Changing a minibinder against a bacterial plasmid stabilization protein

The starting design was an 80-residue minibinder that laid its third and fourth helices against a bacterial plasmid stabilization protein. All the structures and binding outcomes described here were computed by a predictive model, not measured.

Target sequence: MKARFIAPASLEPDEAVTYYEHQLPGLGYRFFRETSISIERILFMPDAWPKVGERTRRCMLKGFPYALFYVQEQQEILVTAVAHLHRDPEHYRNRIE

Starting design: SEEEELIALLKAGDSSFKTSMRILELASSGLKKAGKKIIRMVVEKLLSDSENIKDPKAKRAFRLSVLFKAMTVLINANAQ

Structure prediction before any mutation:
Amino acid sequence: MKARFIAPASLEPDEAVTYYEHQLPGLGYRFFRETSISIERILFMPDAWPKVGERTRRCMLKGFPYALFYVQEQQEILVTAVAHLHRDPEHYRNRIE
Amino acid sequence: SEEEELIALLKAGDSSFKTSMRILELASSGLKKAGKKIIRMVVEKLLSDSENIKDPKAKRAFRLSVLFKAMTVLINANAQ
């Protein structure tokens, strides 16, 4: 099983990494590391995280106010958003199926 | 082989942008054969090596470039 990101979601982690690395050197790496680990956990146990829509699940990133939003397709996990939970929820709300 | 190239580049200790990006590309091939842990280890090594960059602005730019490439590799394993 593999993870794939839709186009809007594929840019969101780079934006977050840039933001956090400018806040404190090393914080961008910590965001990258937590994202990497969370994707591995989702791929290992795709049903472990709560649904927030009809088929969309939300995996919170430890230590960051961000979450991975994803759906399980037949042979892959499709990440639909990597989004700040409290800043501009309209940005990702229409991607919650 | 790509594994032999990766090992040679890591041993050479060249912190140039071009070499660092090549290292990340080769580690991406390893994600298909090994766990994603390898990419995190490579990123940690490259960021540790960046401590040798004297100019703070150049160091930050290099570190961000490493993180951007690593994130791209991680997110778009089937990069289009």

Along the binder's fourth helix, Leu67, Ala70, Met71, Leu74 and Ile75 covered a largely nonpolar surface that included the target's Phe5, Pro13, Val17, Tyr29, Phe32 and Ile39. The third helix added Val43, Glu44 and Leu47 around target Tyr29. The target's acidic Asp14, Glu21 and Glu40 bordered this surface.

The first candidate combined R22K, E25K and L64D, and predicted affinity decreased sharply. No reliable bound arrangement emerged. Binder positions 22 and 25, in the second helix, had made no lasting target contact, whereas Leu64 in the fourth had rested against target Glu21. An aspartate there would bring two negative charges together, a plausible cause, although it was not tested alone.

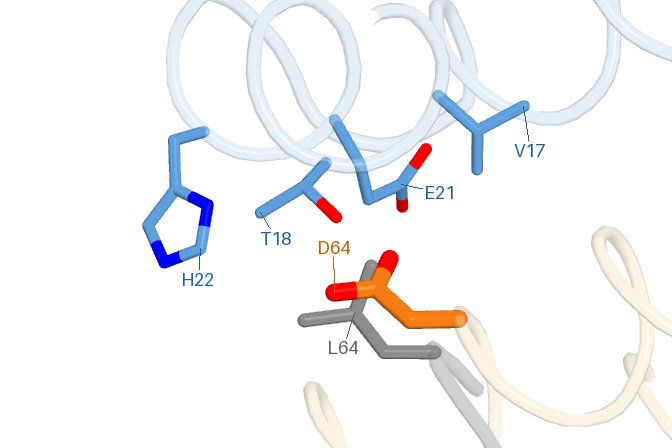
L64D overlaid on the earlier pose near target Thr18, Glu21 and His22, with the old side chain gray, the new one orange and target residues blue. Here and below, any dashes link polar atoms that lie close in one sampled model; only those that persist from model to model count as bonds in the text.

The second candidate, I75E, brought a large decrease in predicted affinity. The binder's Ile75 had packed against target Phe5, Ser10 and Pro13, and with glutamate there the binder could not be placed with confidence. Burying a carboxylate strips it of water, and this mostly nonpolar patch probably offered little in return.

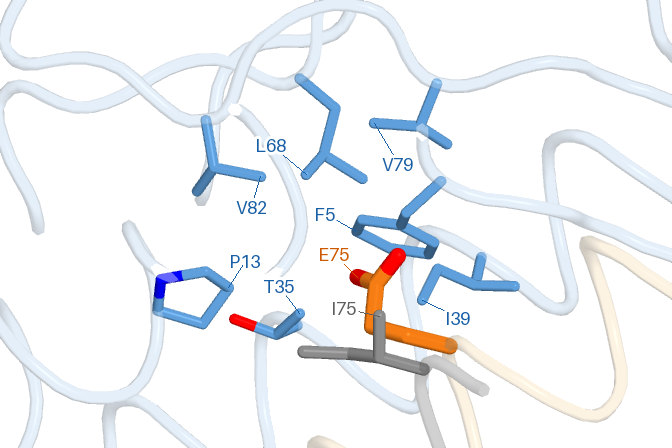
I75E overlaid on the earlier pose, near target Phe5, Pro13 and Ile39.

With R40E, in the third helix, predicted affinity increased, and this candidate became the best design so far. Binder Arg40 had lain against target Arg33 and Ser36, hydrogen bonded to that serine and formed a salt bridge with target Glu40. The glutamate only grazed the target, so its own contacts did not explain the gain. Changes elsewhere may have contributed: binder Lys36 took up a salt bridge with target Glu40, and binder Asn78 left target Lys2 to form a backbone hydrogen bond with target Ala3.

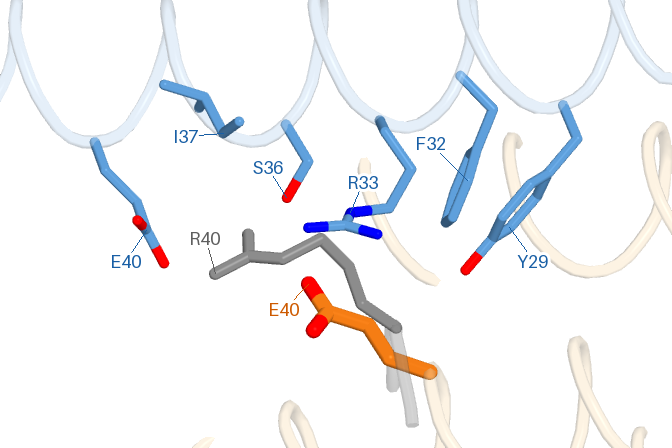
R40E beside target Tyr29, Arg33, Ser36 and Glu40.

The fourth candidate added L64D, L67Y and F68N to that design, and predicted affinity decreased steeply. No convincing complex was found. These fourth-helix residues had all touched the target: Leu64 at Thr18 and Glu21, Leu67 at Val17, Gly28 and Tyr29, and Phe68 at Asp14 and Val17. Making the whole stretch more polar probably spoiled its packing, but the individual effects could not be separated.

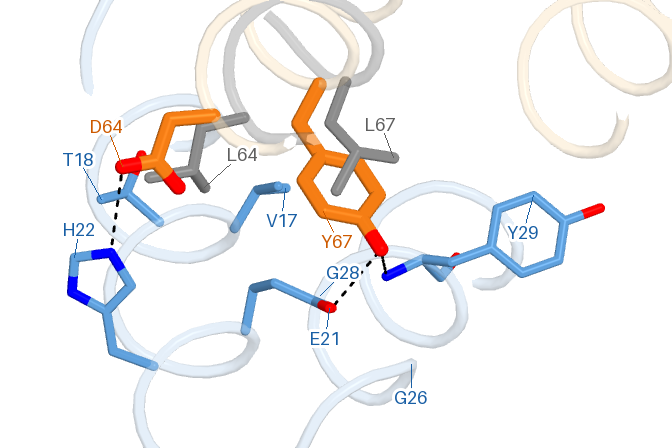
L67Y and L64D near target Val17, Thr18, Glu21 and Tyr29.

Next, K36P was tried alone, and predicted affinity decreased. Proline at this third-helix position still touched target Glu40 but could not keep the lysine's salt bridge. The backbone bond from binder Asn78 to target Ala3 also disappeared. Binder Ile39 and Val43 gained packing against target Phe32, apparently too little to compensate.

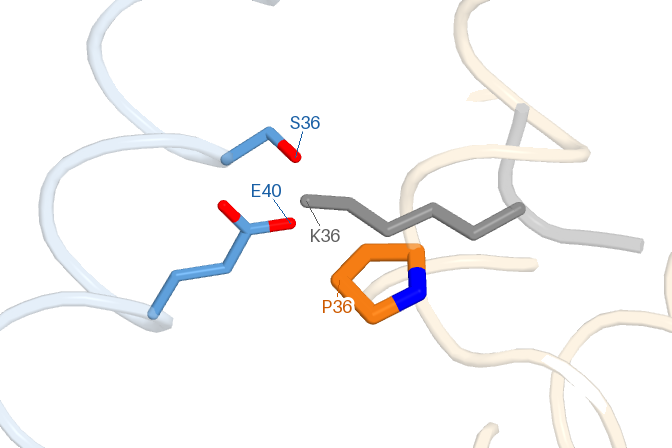
K36P beside target Ser36 and Glu40.

Pairing E44Q with L74R decreased predicted affinity greatly and left the binder's placement uncertain. Binder Glu44 had formed a hydrogen bond with target Tyr29 and a salt bridge with target Arg33, and neutral glutamine cannot make the latter. Binder Leu74 had nestled among the target's Phe32, Thr35, Ser36 and Ile39. A long, charged arginine in that space seems the likelier problem, though neither substitution was isolated.

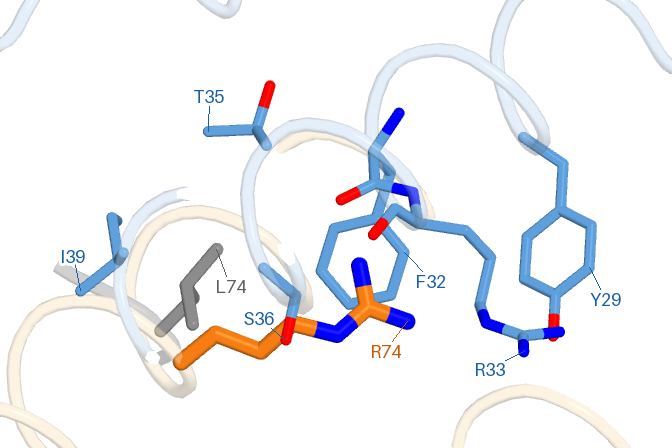
L74R overlaid on the earlier pose, among target Phe32, Thr35, Ser36 and Ile39.

The seventh candidate carried E44R, R60H and I75L, and the decrease in predicted affinity was large. Binder Arg44 merely brushed target Tyr29, having lost the glutamate's hydrogen bond and its salt bridge to target Arg33, which an arginine might instead repel. In the fourth helix, His60 touched target Glu21 where Arg60 had touched His22, and Leu75 kept the isoleucine's contacts with target Phe5 and Ser10. Position 44 showed the clearest losses, but the other substitutions may also have mattered.

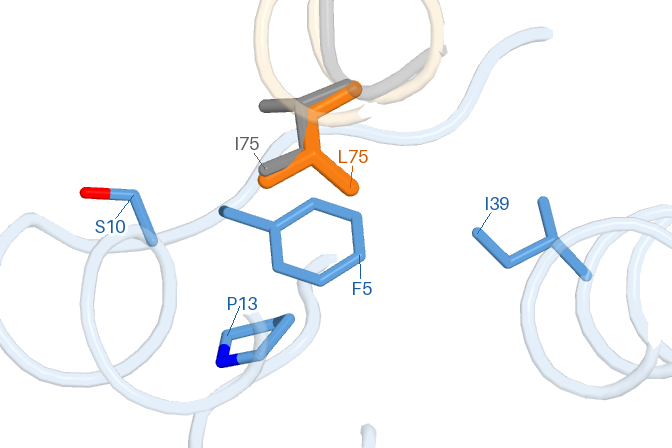
I75L near target Phe5, Ser10, Pro13 and Ile39.

When L67Y and M71V were made together, predicted affinity decreased sharply, and no dependable complex was obtained. Binder Leu67 had fitted against target Val17, Gly28 and Tyr29, while Met71 had reached target Pro13 and Phe32. Tyrosine may have been too bulky for the first site, and valine, which also suits helices less well, too short for the second.

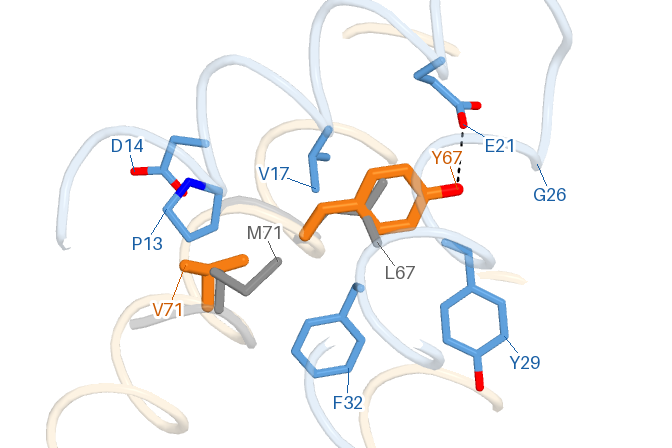
L67Y and M71V facing target Pro13, Val17, Tyr29 and Phe32.

The ninth candidate combined K36P, E40R and F68R. Predicted affinity increased, and all three were carried forward. The binder's restored Arg40 regained its hydrogen bond to target Ser36 and salt bridge to target Glu40, and also lay against target Phe32. Binder Pro36 packed against the target's Ser36, Ile39, Glu40 and Leu43, while Arg68 replaced the phenylalanine's packing on target Asp14 and Val17 with a salt bridge to Asp14.

K36P alone had been unfavorable, and E40R reversed an earlier gain, so either Arg68 outweighed them or the substitutions depended on one another. One possibility is that target Glu40 was best served by a single positive partner, from binder position 36 or 40.

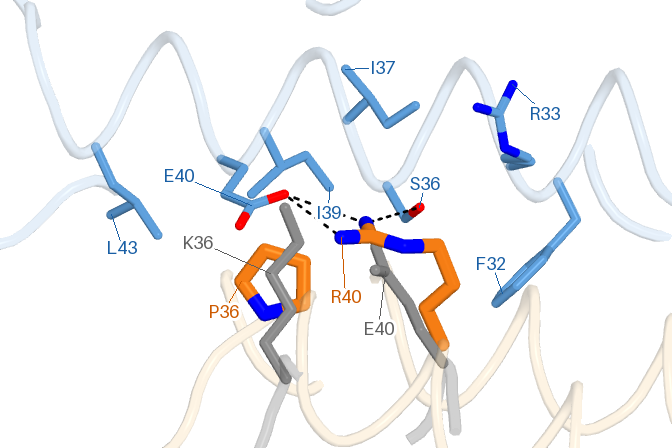
E40R and K36P, with the old binder overlaid on the new pose, near target Phe32, Ser36, Glu40 and Leu43.

I39L and N78V came next, and predicted affinity increased, making this the best design so far. In the binder's third helix, Leu39 touched target Phe32 as the isoleucine had. Near the end of the fourth, Asn78 had been making a backbone hydrogen bond with target Val79; Val78 bonded instead to the backbone of target Ala3, in a strand, and packed against the target's Ala3 and Ile39. Binder Ile75 also regained target Phe5, although Pro36 lost much of its packing. Better nonpolar coverage may explain the gain, but neither substitution could be credited alone.

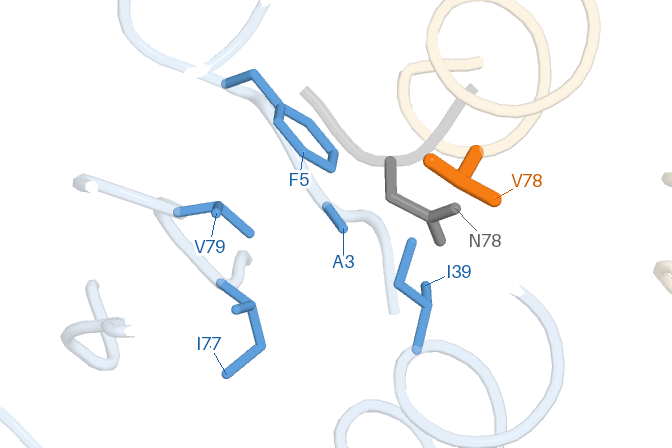
N78V near target Ala3, Phe5, Ile39 and Val79.

The eleventh candidate, P36K with R68P, showed a decrease in predicted affinity. Binder Lys36 touched target Glu40 without forming a salt bridge. Pro68 touched target Val17 but gave up the arginine's salt bridge to target Asp14, and binder Glu44 lost its hydrogen bond to target Tyr29. Proline lacks a backbone amide hydrogen, so it may also have strained the fourth helix.

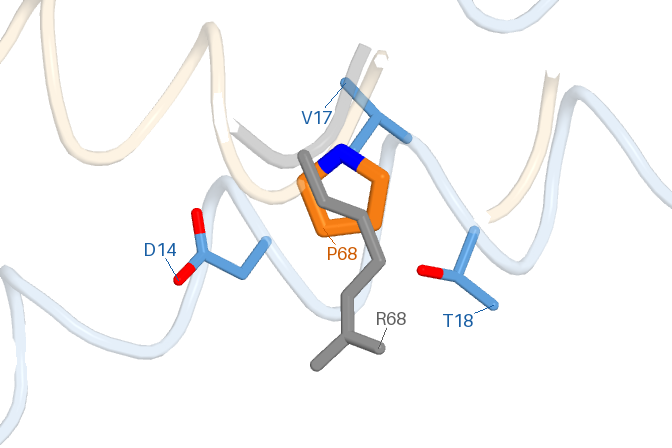
R68P beside target Asp14, Val17 and Thr18.

The combination of I7E, S15V and V78N left predicted affinity about the same and was not kept. Binder positions 7, in the first helix, and 15, in a loop, had no persistent target contact before or after. Asn78 packed against target Ala3 and Phe5 and made a backbone hydrogen bond with target Arg4, while binder Ala79 lost its bond to Ala3. Valine therefore seemed dispensable, perhaps because either residue allowed backbone pairing with the target strand.

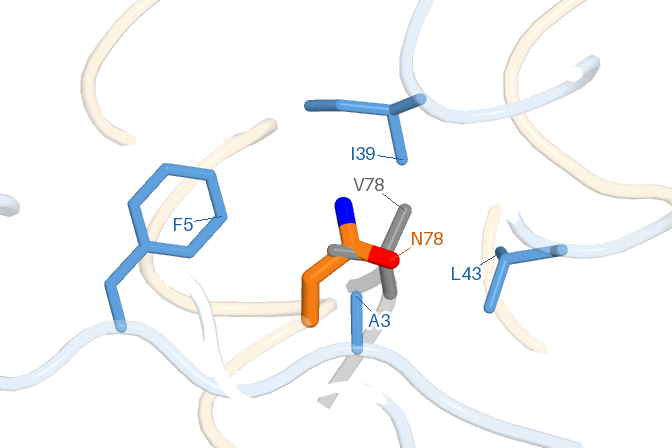
V78N near target Ala3, Phe5 and Ile39.

With R68K, predicted affinity was essentially unchanged, and arginine stayed. The binder's lysine preserved both the packing and the salt bridge with target Asp14 and added a hydrogen bond to target Thr18. This suggests that either long, positive side chain could do the job.

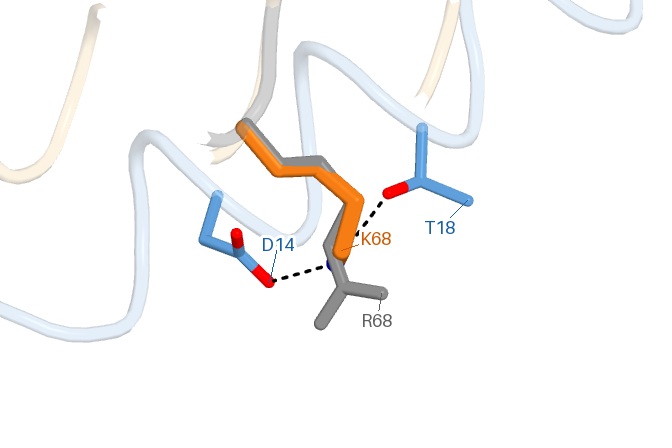
R68K beside target Asp14 and Thr18.

The single substitution M71R produced a large decrease in predicted affinity. Binder Met71 had by then been sitting among the target's Pro13, Val17, Phe31, Phe32 and Thr35. Arginine kept only Pro13 of these, turning to a salt bridge with target Asp14 and a hydrogen bond to the backbone of target Ser10. The new polar bonds apparently could not repay the cost of vacating a hydrophobic pocket.

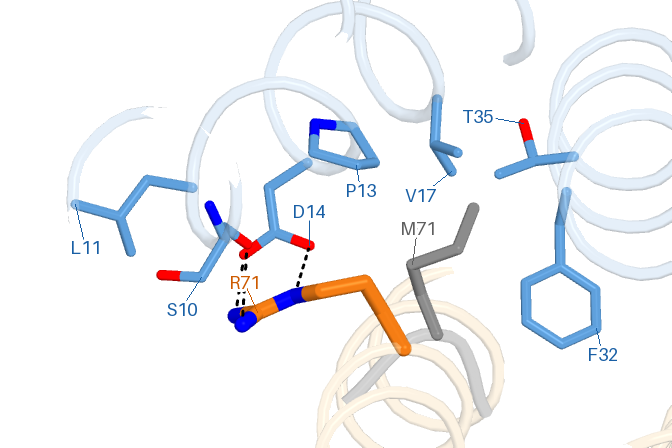
M71R among target Ser10, Pro13, Asp14, Val17 and Phe32.

The fifteenth candidate joined E44M to L64G; predicted affinity held roughly steady, and neither was retained. Binder Met44 still lay against target Tyr29, without the hydrogen bond, and Gly64 lost the leucine's contacts with target Thr18 and Glu21. Gains elsewhere, including a salt bridge from binder Arg63 to target Glu21, may have compensated. Since Leu64 could be spared here, any harm from the earlier L64D more likely came from adding aspartate than from removing leucine.

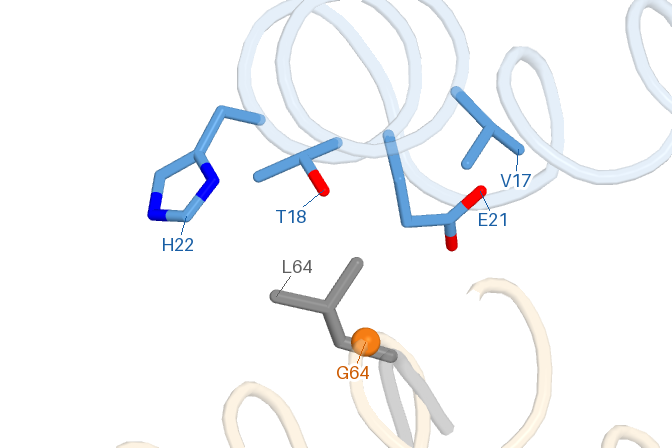
L64G near target Val17, Thr18, Glu21 and His22.

After L39Y, predicted affinity showed no clear change, so leucine remained. The binder's tyrosine rested against target Phe32 just as leucine had, suggesting room for a larger side chain. Elsewhere, binder Glu44 lost its hydrogen bond to target Tyr29, while Arg40 gained a backbone hydrogen bond to that residue and Arg63 a salt bridge to target Glu21.

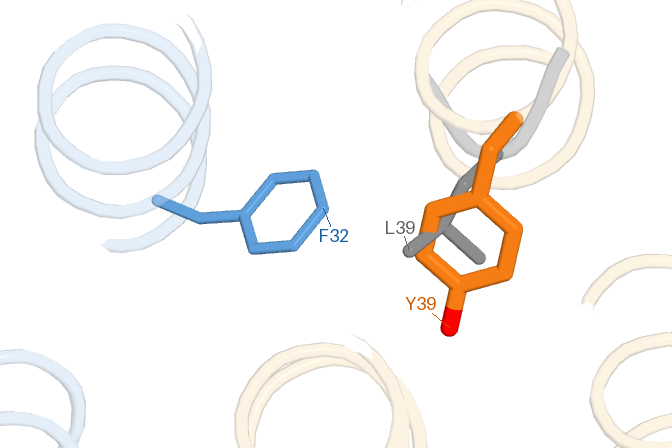
L39Y beside target Phe32.

The best design overall was the tenth candidate. It differed from the start by K36P, I39L, F68R and N78V, with a large increase in predicted affinity and a confidently modelled interface.

Final design: SEEEELIALLKAGDSSFKTSMRILELASSGLKKAGPKILRMVVEKLLSDSENIKDPKAKRAFRLSVLRKAMTVLINAVAQ

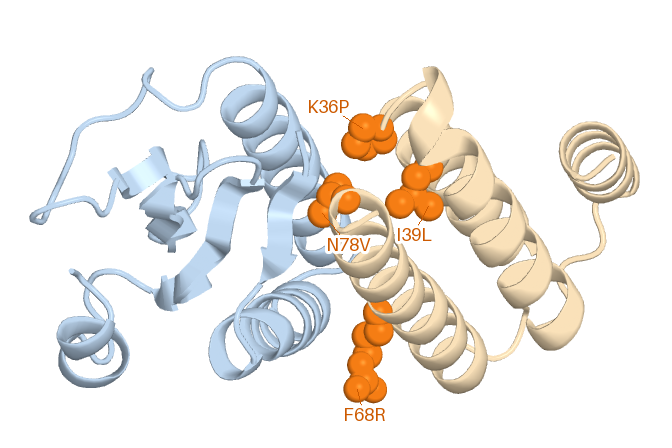
The whole final complex, with the target pale blue, the binder pale orange and side chains that differ from the start as orange spheres.

Against this target, the predictions favored a nonpolar stripe along the binder's fourth helix: Leu67 against target Gly28 and Tyr29, Ala70 and Leu74 against Phe32, Met71 in the pocket between Pro13 and Phe32, and Ile75 against Phe5 and Pro13. The third helix supported it with Val43, Leu47 and an aliphatic or aromatic residue at 39, covering target Tyr29 and Phe32. Charges were favored at the borders, with arginine or lysine at binder position 68 for target Asp14, and binder Arg40, alongside Pro36, for target Ser36 and Glu40. Binder position 78 paired with the target's strand through its backbone and accepted valine or asparagine.

The clearest things to avoid in these predictions were charges within the stripe, shown directly by M71R and I75E. Arginine at binder position 44 or 74, aspartate at 64, tyrosine at 67, proline or asparagine at 68 and valine at 71 were also suspect, though each was tried only alongside other substitutions.